Researcher: How can a nanobody grip a site that mixes aromatic rings, charged side chains and exposed backbone, where burying any polar group costs it its water? The target is a bacterial KTSC domain-containing protein.

Target: MERVQVVSSNIASIGYDPDTETLEIEFLDGSVYQYYNVPNYEHDGLMSANSHGGYLAANIKGTYSYSRV

Starting nanobody: QVQLVQSGGGLVQAGGSLRLSCAASVRTFSDLNLGWYRQAPGKQRELVADINPDGNTIYADSGKGRFTISRDNAKNTVYLQMNRLKPEDTAVYYCHAVRPGDRNSEAWGQGTQVTVSS

Modelled complex:
């Protein structure tokens, strides 16, 4: 999955596949996580948020199942 | 249902330290995503720190480098170590828990006042 670099104190890059509804997050420590069944509006919200890490924590990390990849 | 009971907090001088604790009443604590949020008077509740079941953390910029979230799965407890406290850190602090993918498991602690005097 292609990821876009972002300016964040926690997140290095963000990718999203709308066909599979999979959100992929690379953290600054190099760890990569995939979140599943994430609707497109969450990706839109994450990319437009003032704090990418804050949005991820509040709206995504607890709501959707995930895997560390 | 997850029940969260907070302890710690109180009044501290600027430059001081506090450790907040939040004990959970659950069998599967290790599966929980845990977090600390805070709300100052007249402001919206904001993230302070978050930790997932694998130990991955997120810190808000306001406390980054000064605050540390940690979890003790053996004691069913999440902690927030707050160092070099500033008057701007004055707020009610809430712990948060949710099992990823299970929105019905979401729970909040009762809130703990932290007051930092200048």
């Amino acid at each position: 999955m292609e990821r876009v670099q972002v300016v964040s104190s926690n997140i290095a890059s963000i990718g999203y596949d709308p066909d599979t509804e999979t959100l992929e997050i690379e953290f600054l420590d190099g760890s990569v996580y995939q979140y599943y069944n994430v609707p497109n509006y969450e990706h839109d919200g994450l990319m437009s948020a003032n704090s990418h890490g804050g949005y991820l924590a509040a709206n995504i990390k607890g709501t959707y199942s995930y895997s560390r990849v | 249902q997850v029940q969260l009971v907070q302890s710690g907090g109180g009044l501290v001088q600027a430059g001081g330290s506090l450790r907040l604790s939040c004990a959970a009443s659950v069998r599967t604590f290790s599966d929980l995503n845990l977090g600390w949020y805070r709300q100052a008077p007249g402001k919206q509740r904001e993230l302070v720190a978050d930790i997932n079941p694998d130990g991955n953390t997120i810190y808000a910029d306001s406390g980054k480098g000064r605050f540390t979230i940690s979890r003790d799965n053996a004691k069913n407890t999440v902690y927030l170590q707050m160092n070099r406290l500033k008057p701007e850190d004055t707020a009610v602090y809430y712990c948060h828990a949710v099992r990823p993918g299970d929105r019905n498991s979401e729970a909040w602690g009762q809130g703990t006042q932290v007051t930092v005097s200048s």

Modeller: All structures and outcomes here are computational predictions, and none comes from an assay. Numbering is sequential along each chain, not an antibody scheme. Each trial mutates the best binder so far, the parent, and is compared with it.

Researcher: Take D54N, Y59Q and P100I. In CDR2, D54 touches target Y33 and hydrogen-bonds to target Y66, while the Y59 backbone bonds to target N10. In CDR3, P100 rests on target Y66.

Modeller: The variant scores far below the parent. It has no reliable pose, and no single mutation can be blamed.

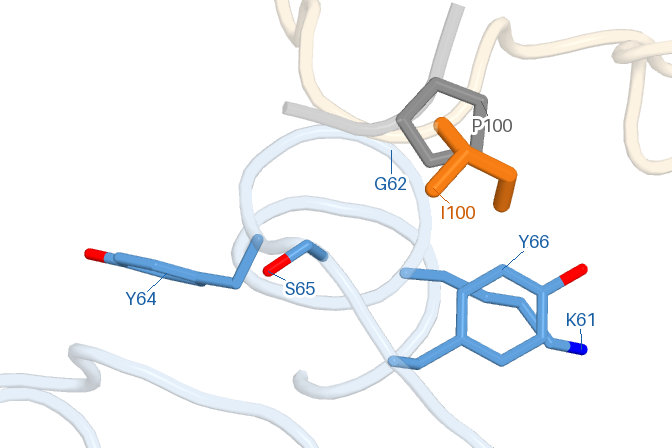
P100I near target G62 and Y66, with the old side chain gray, the new orange and target residues blue. Here and below, any dashes link polar atoms that lie close in one sampled model; the text goes by what most predictions agree on, which may be fewer bonds.

Researcher: What about D50Q? This CDR2 aspartate touches target A57 and forms a salt bridge with target K61.

Modeller: The calculation strongly disfavors it and finds no dependable pose. Glutamine is polar but neutral, so the lysine probably needs the charge.

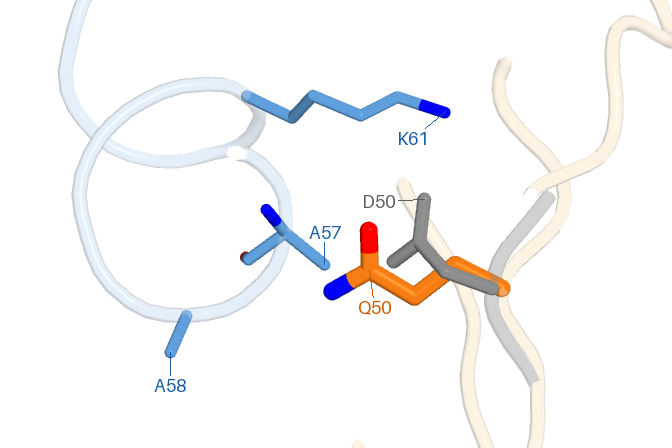
D50Q overlaid on the parent's pose, near target A57 and K61.

Researcher: And N33V, in CDR1, where asparagine lies against target K61?

Modeller: It scores below the parent. Valine hardly reaches the lysine, and binder G101 loses its backbone bond to target G62, although hydrogen bonds appear elsewhere. A hydrocarbon probably suits this charged neighbor poorly.

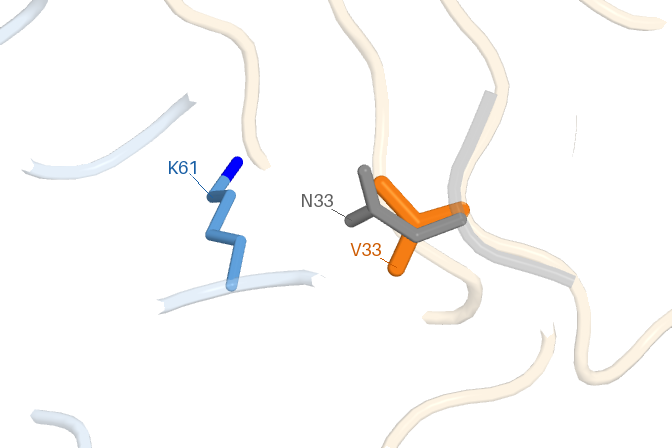
N33V beside target K61.

Researcher: How does I58Y fare? This CDR2 isoleucine nestles among target N10, F27, G53, L56, A57 and K61.

Modeller: Far below the parent, without a credible pose. The hollow is probably too tight for tyrosine.

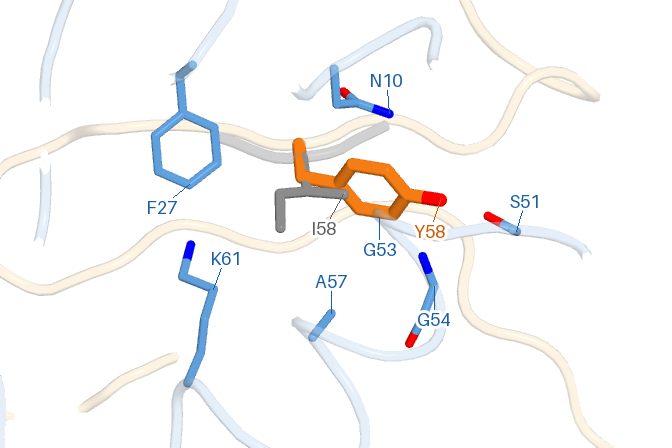
I58Y overlaid on the parent's pose, among target N10, F27 and G53.

Researcher: Suppose D50Y, N52Y and P100E come together. D50 and N52 both contact target K61, and P100 meets target Y66.

Modeller: They are heavily disfavored, and the binder's placement is uncertain. Losing the salt bridge could suffice, given D50Q, but the other mutations may contribute.

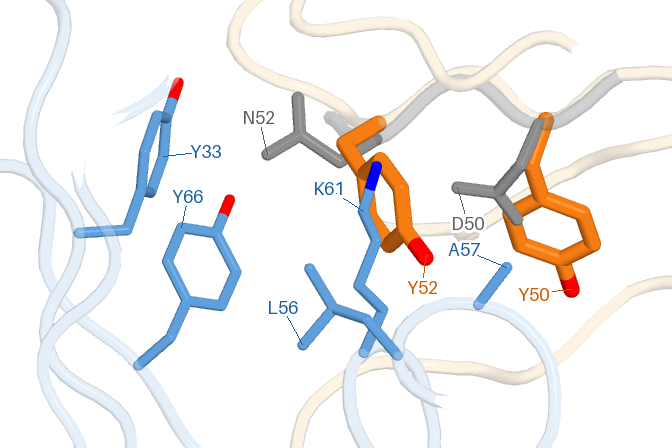
D50Y and N52Y overlaid on the parent's pose, near target Y33 and K61.

Researcher: Consider N33D, D54W and D102Q. N33 touches target K61, D54 contacts target Y33 and Y66, and D102 in CDR3 grazes target G62.

Modeller: This set is favored and becomes the parent. Binder D33 makes a salt bridge with target K61 and a hydrogen bond to target Y66. W54 spreads across target Y33, Y66, S67 and R68, and the Q102 and R103 backbones bond to target G62, although binder N56 loses its bonds to the lysine. A second acid and a broad ring plausibly help, but this trial cannot divide the credit.

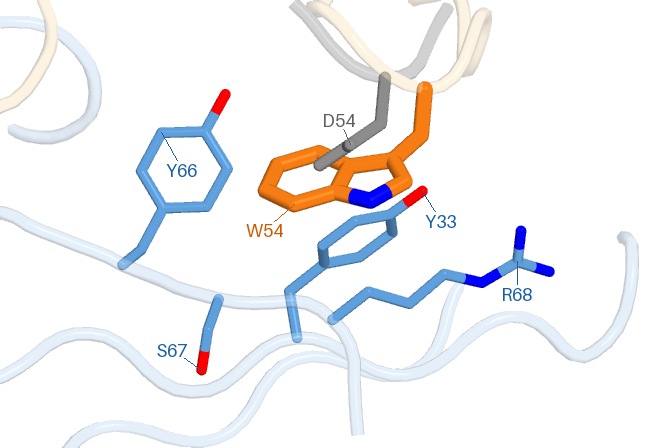
D54W against target Y33, Y66, S67 and R68.

Researcher: What of V98T, where the CDR3 valine sits against target G62?

Modeller: It scores below the parent. Threonine keeps that contact, but binder G101 and Q102 lose their backbone bonds to the glycine, and R103 its bond to target A58. Swapping a methyl for a hydroxyl may unsettle the loop.

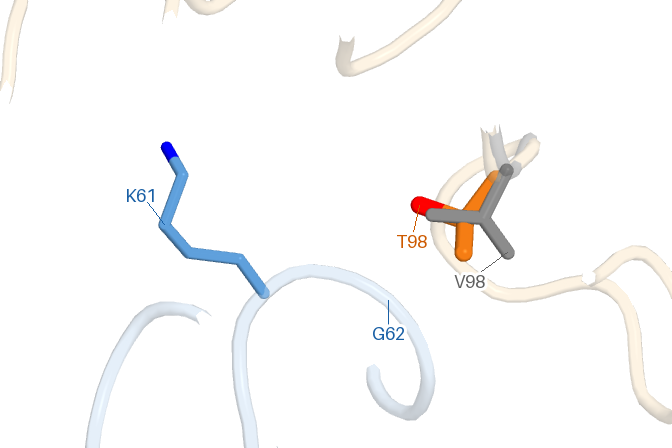
V98T beside target K61 and G62.

Researcher: And W54Y? The tryptophan covers target Y33, Y66, S67 and R68.

Modeller: The calculation disfavors it. Tyrosine retains the other partners but misses target S67, suggesting that the larger ring fits this patch better.

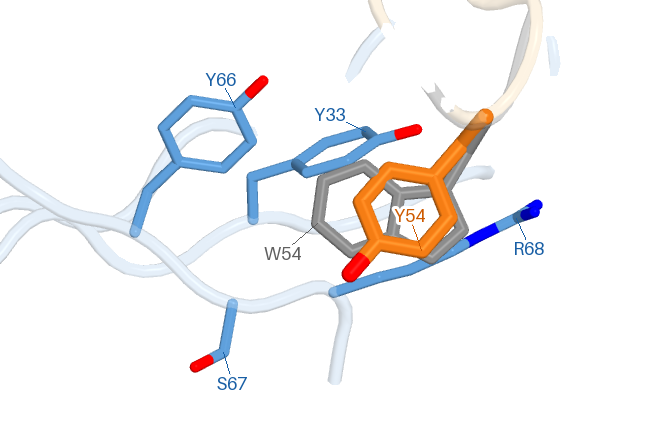
W54Y near target Y33, Y66, S67 and R68.

Researcher: D33R replaces the acid that bonds to target K61 and Y66. What follows?

Modeller: It scores far below the parent, with no trustworthy pose. Arginine probably repels the lysine and crowds it.

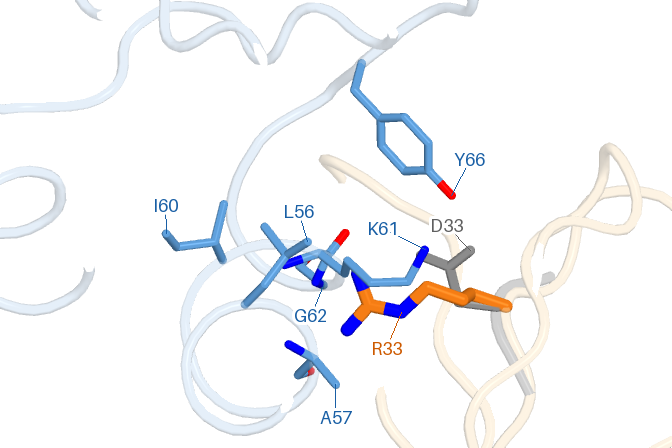
D33R overlaid on the parent's pose, near target K61 and Y66.

Researcher: Take D50L, I58L and R103S. D50 pairs with target K61, I58 contacts target N10, F27 and G53, and R103 in CDR3 hydrogen-bonds to target A58, G62 and T63.

Modeller: The combination is strongly disfavored, and no clear pose emerges. The missing acid is again a suspect, though the effects cannot be separated.

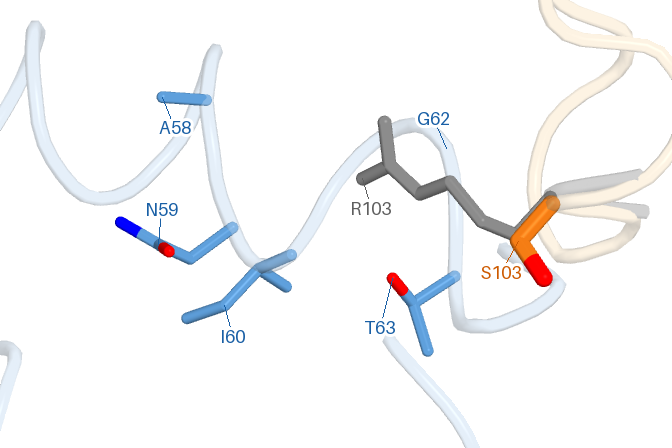
R103S overlaid on the parent's pose, near target A58, G62 and T63.

Researcher: What about D33N, restoring the starting residue where aspartate bonds to target K61 and Y66?

Modeller: It falls far below the parent and lacks a reliable pose. The shapes are nearly identical, which points to charge. The starting design accommodates asparagine, perhaps because its D54 supplies a hydrogen bond to target Y66.

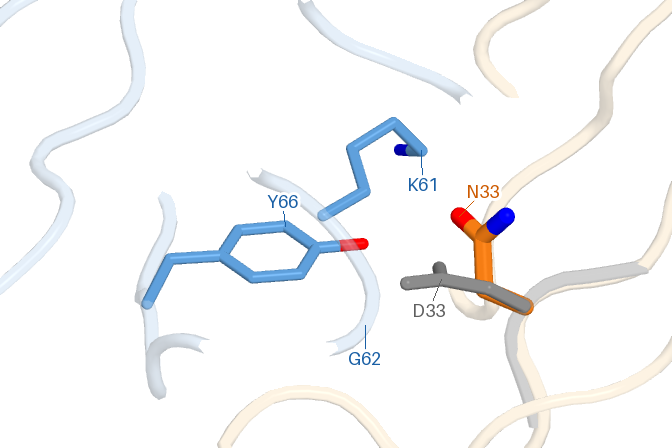
D33N overlaid on the parent's pose, near target K61 and Y66.

Researcher: And G101F? This CDR3 glycine shares a backbone hydrogen bond with target G62.

Modeller: It scores above the parent and is carried forward. F101 gives up that bond and leans on target S67. Binder framework residue Y37 now engages target A57 and A58, and binder N56 bonds to target D29, while some packing elsewhere disappears. The gain may reflect both the ring and a resettled interface.

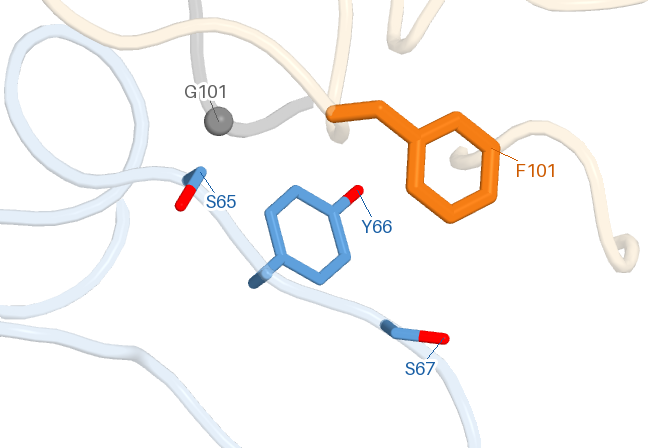
G101F near target S65, Y66 and S67, with the old binder overlaid on the new pose.

Researcher: How about P100S? The proline now both rests on target Y66 and bonds to it, backbone to backbone.

Modeller: The calculation heavily disfavors it. Serine still touches that tyrosine but bonds to the backbone of target Y64 instead, and binder Y37 loses its contacts. Proline's rigid ring may hold the loop in register.

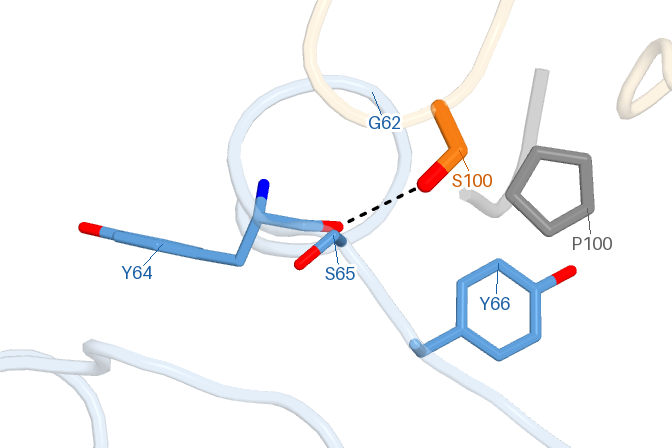
P100S near target Y64 and Y66.

Researcher: What does N56S do? This CDR2 asparagine lies against target F27 and Y33 and bonds to target D29.

Modeller: It scores far below the parent. Serine hydrogen-bonds to target D29, S31 and Y33 but no longer reaches target F27. That packing may outweigh the added bonds, though the contacts hardly explain so large a drop.

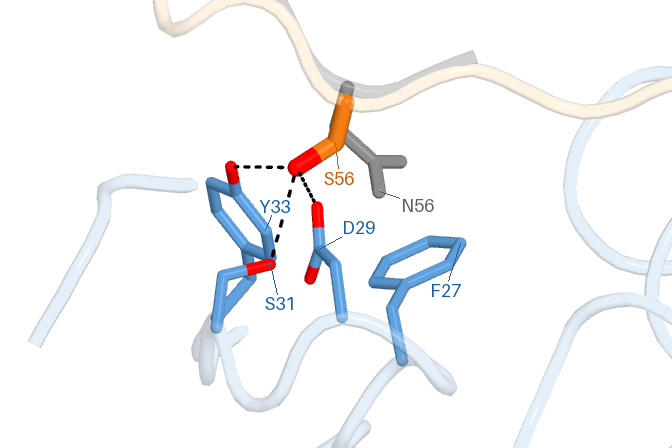
N56S among target F27, D29, S31 and Y33.

Researcher: Consider P100M, S105N and E106L, all in CDR3. P100 holds target Y66, while S105 skims target G62 and E106 rests against it.

Modeller: Together they are strongly disfavored. Methionine touches target Y66 without the backbone bond, and neither N105 nor L106 keeps a stable contact. Losing proline may be responsible, but it is not isolated here.

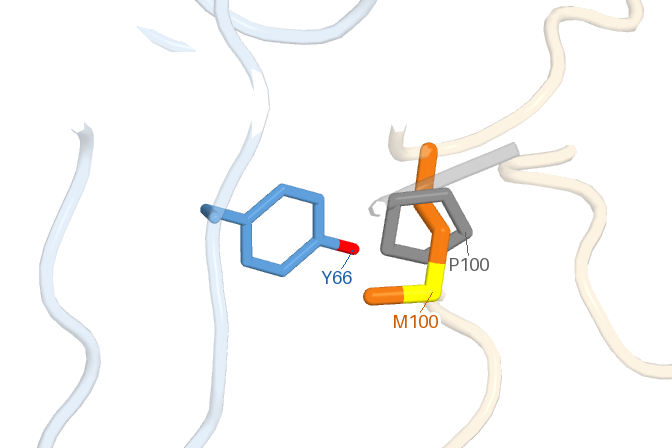
P100M beside target Y66.

Researcher: And P100A alone, at that same contact with target Y66?

Modeller: It lands far below the parent. Alanine keeps the packing but not the backbone bond, and binder F101 leaves target S67. Merely touching the tyrosine seems insufficient.

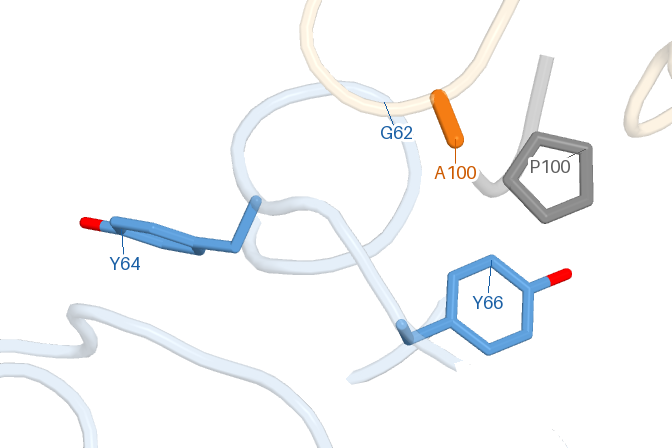
P100A near target Y64 and Y66.

Researcher: What about P100L, putting a larger hydrocarbon where proline meets target Y66?

Modeller: It is heavily disfavored, with no convincing pose. Hydrophobic bulk apparently cannot replace proline's backbone constraint.

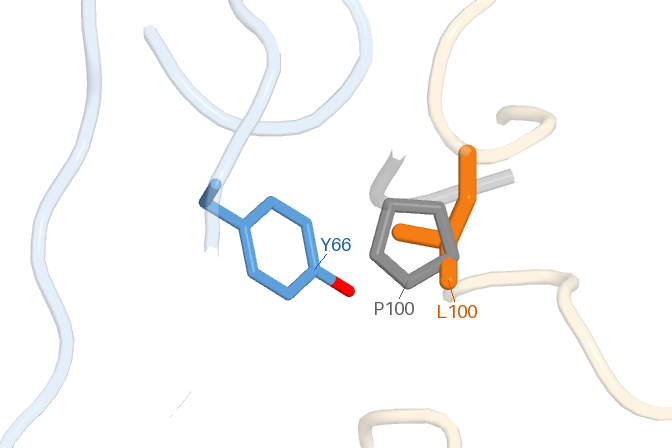
P100L beside target Y66.

Researcher: Take D50Y, Y59H and Q102L. D50 pairs with target K61, the Y59 backbone bonds to target N10, and Q102 brushes target Y64 and S65.

Modeller: The variant scores far below the parent and cannot be placed reliably. That matches every other loss of D50, although the accompanying mutations may matter too.

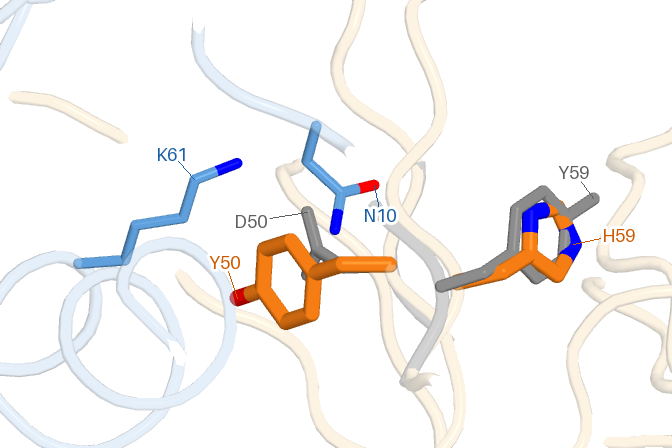
D50Y and Y59H overlaid on the parent's pose, near target N10 and K61.

Researcher: Which design is best overall?

Modeller: The one carrying N33D, D54W, G101F and D102Q. It scores above the start, and its predicted interface is moderately confident.

Final nanobody: QVQLVQSGGGLVQAGGSLRLSCAASVRTFSDLDLGWYRQAPGKQRELVADINPWGNTIYADSGKGRFTISRDNAKNTVYLQMNRLKPEDTAVYYCHAVRPFQRNSEAWGQGTQVTVSS

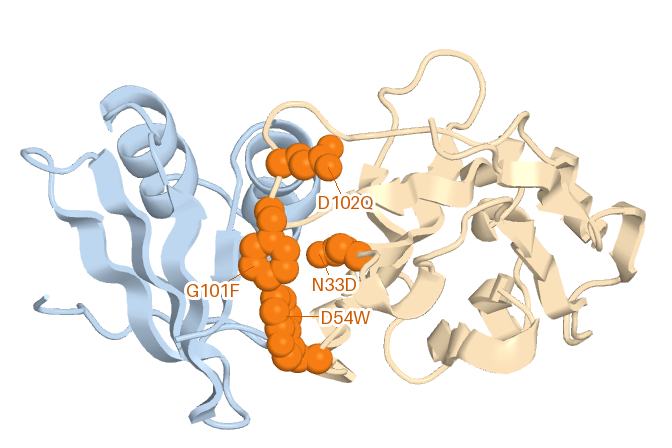
The final complex, with the target pale blue, the binder pale orange and mutated side chains as orange spheres.

Researcher: So what does this target want from a binder?

Modeller: The predictions favor aspartates at binder positions 33 and 50, both paired with target K61. They favor tryptophan at 54 across target Y33 and Y66 to R68, proline at 100 bonded to the backbone of target Y66, and phenylalanine at 101 against target S67. Binder N56 and I58, beside target F27, and binder V98 are also preferred, though each rests on just one isolated comparison.

They disfavor neutral or positive replacements for those acids, a smaller ring at 54, serine at 56, tyrosine at 58, threonine at 98 and every replacement tried for P100. Matching charge and shape appears to count for more here than adding hydrogen bonds.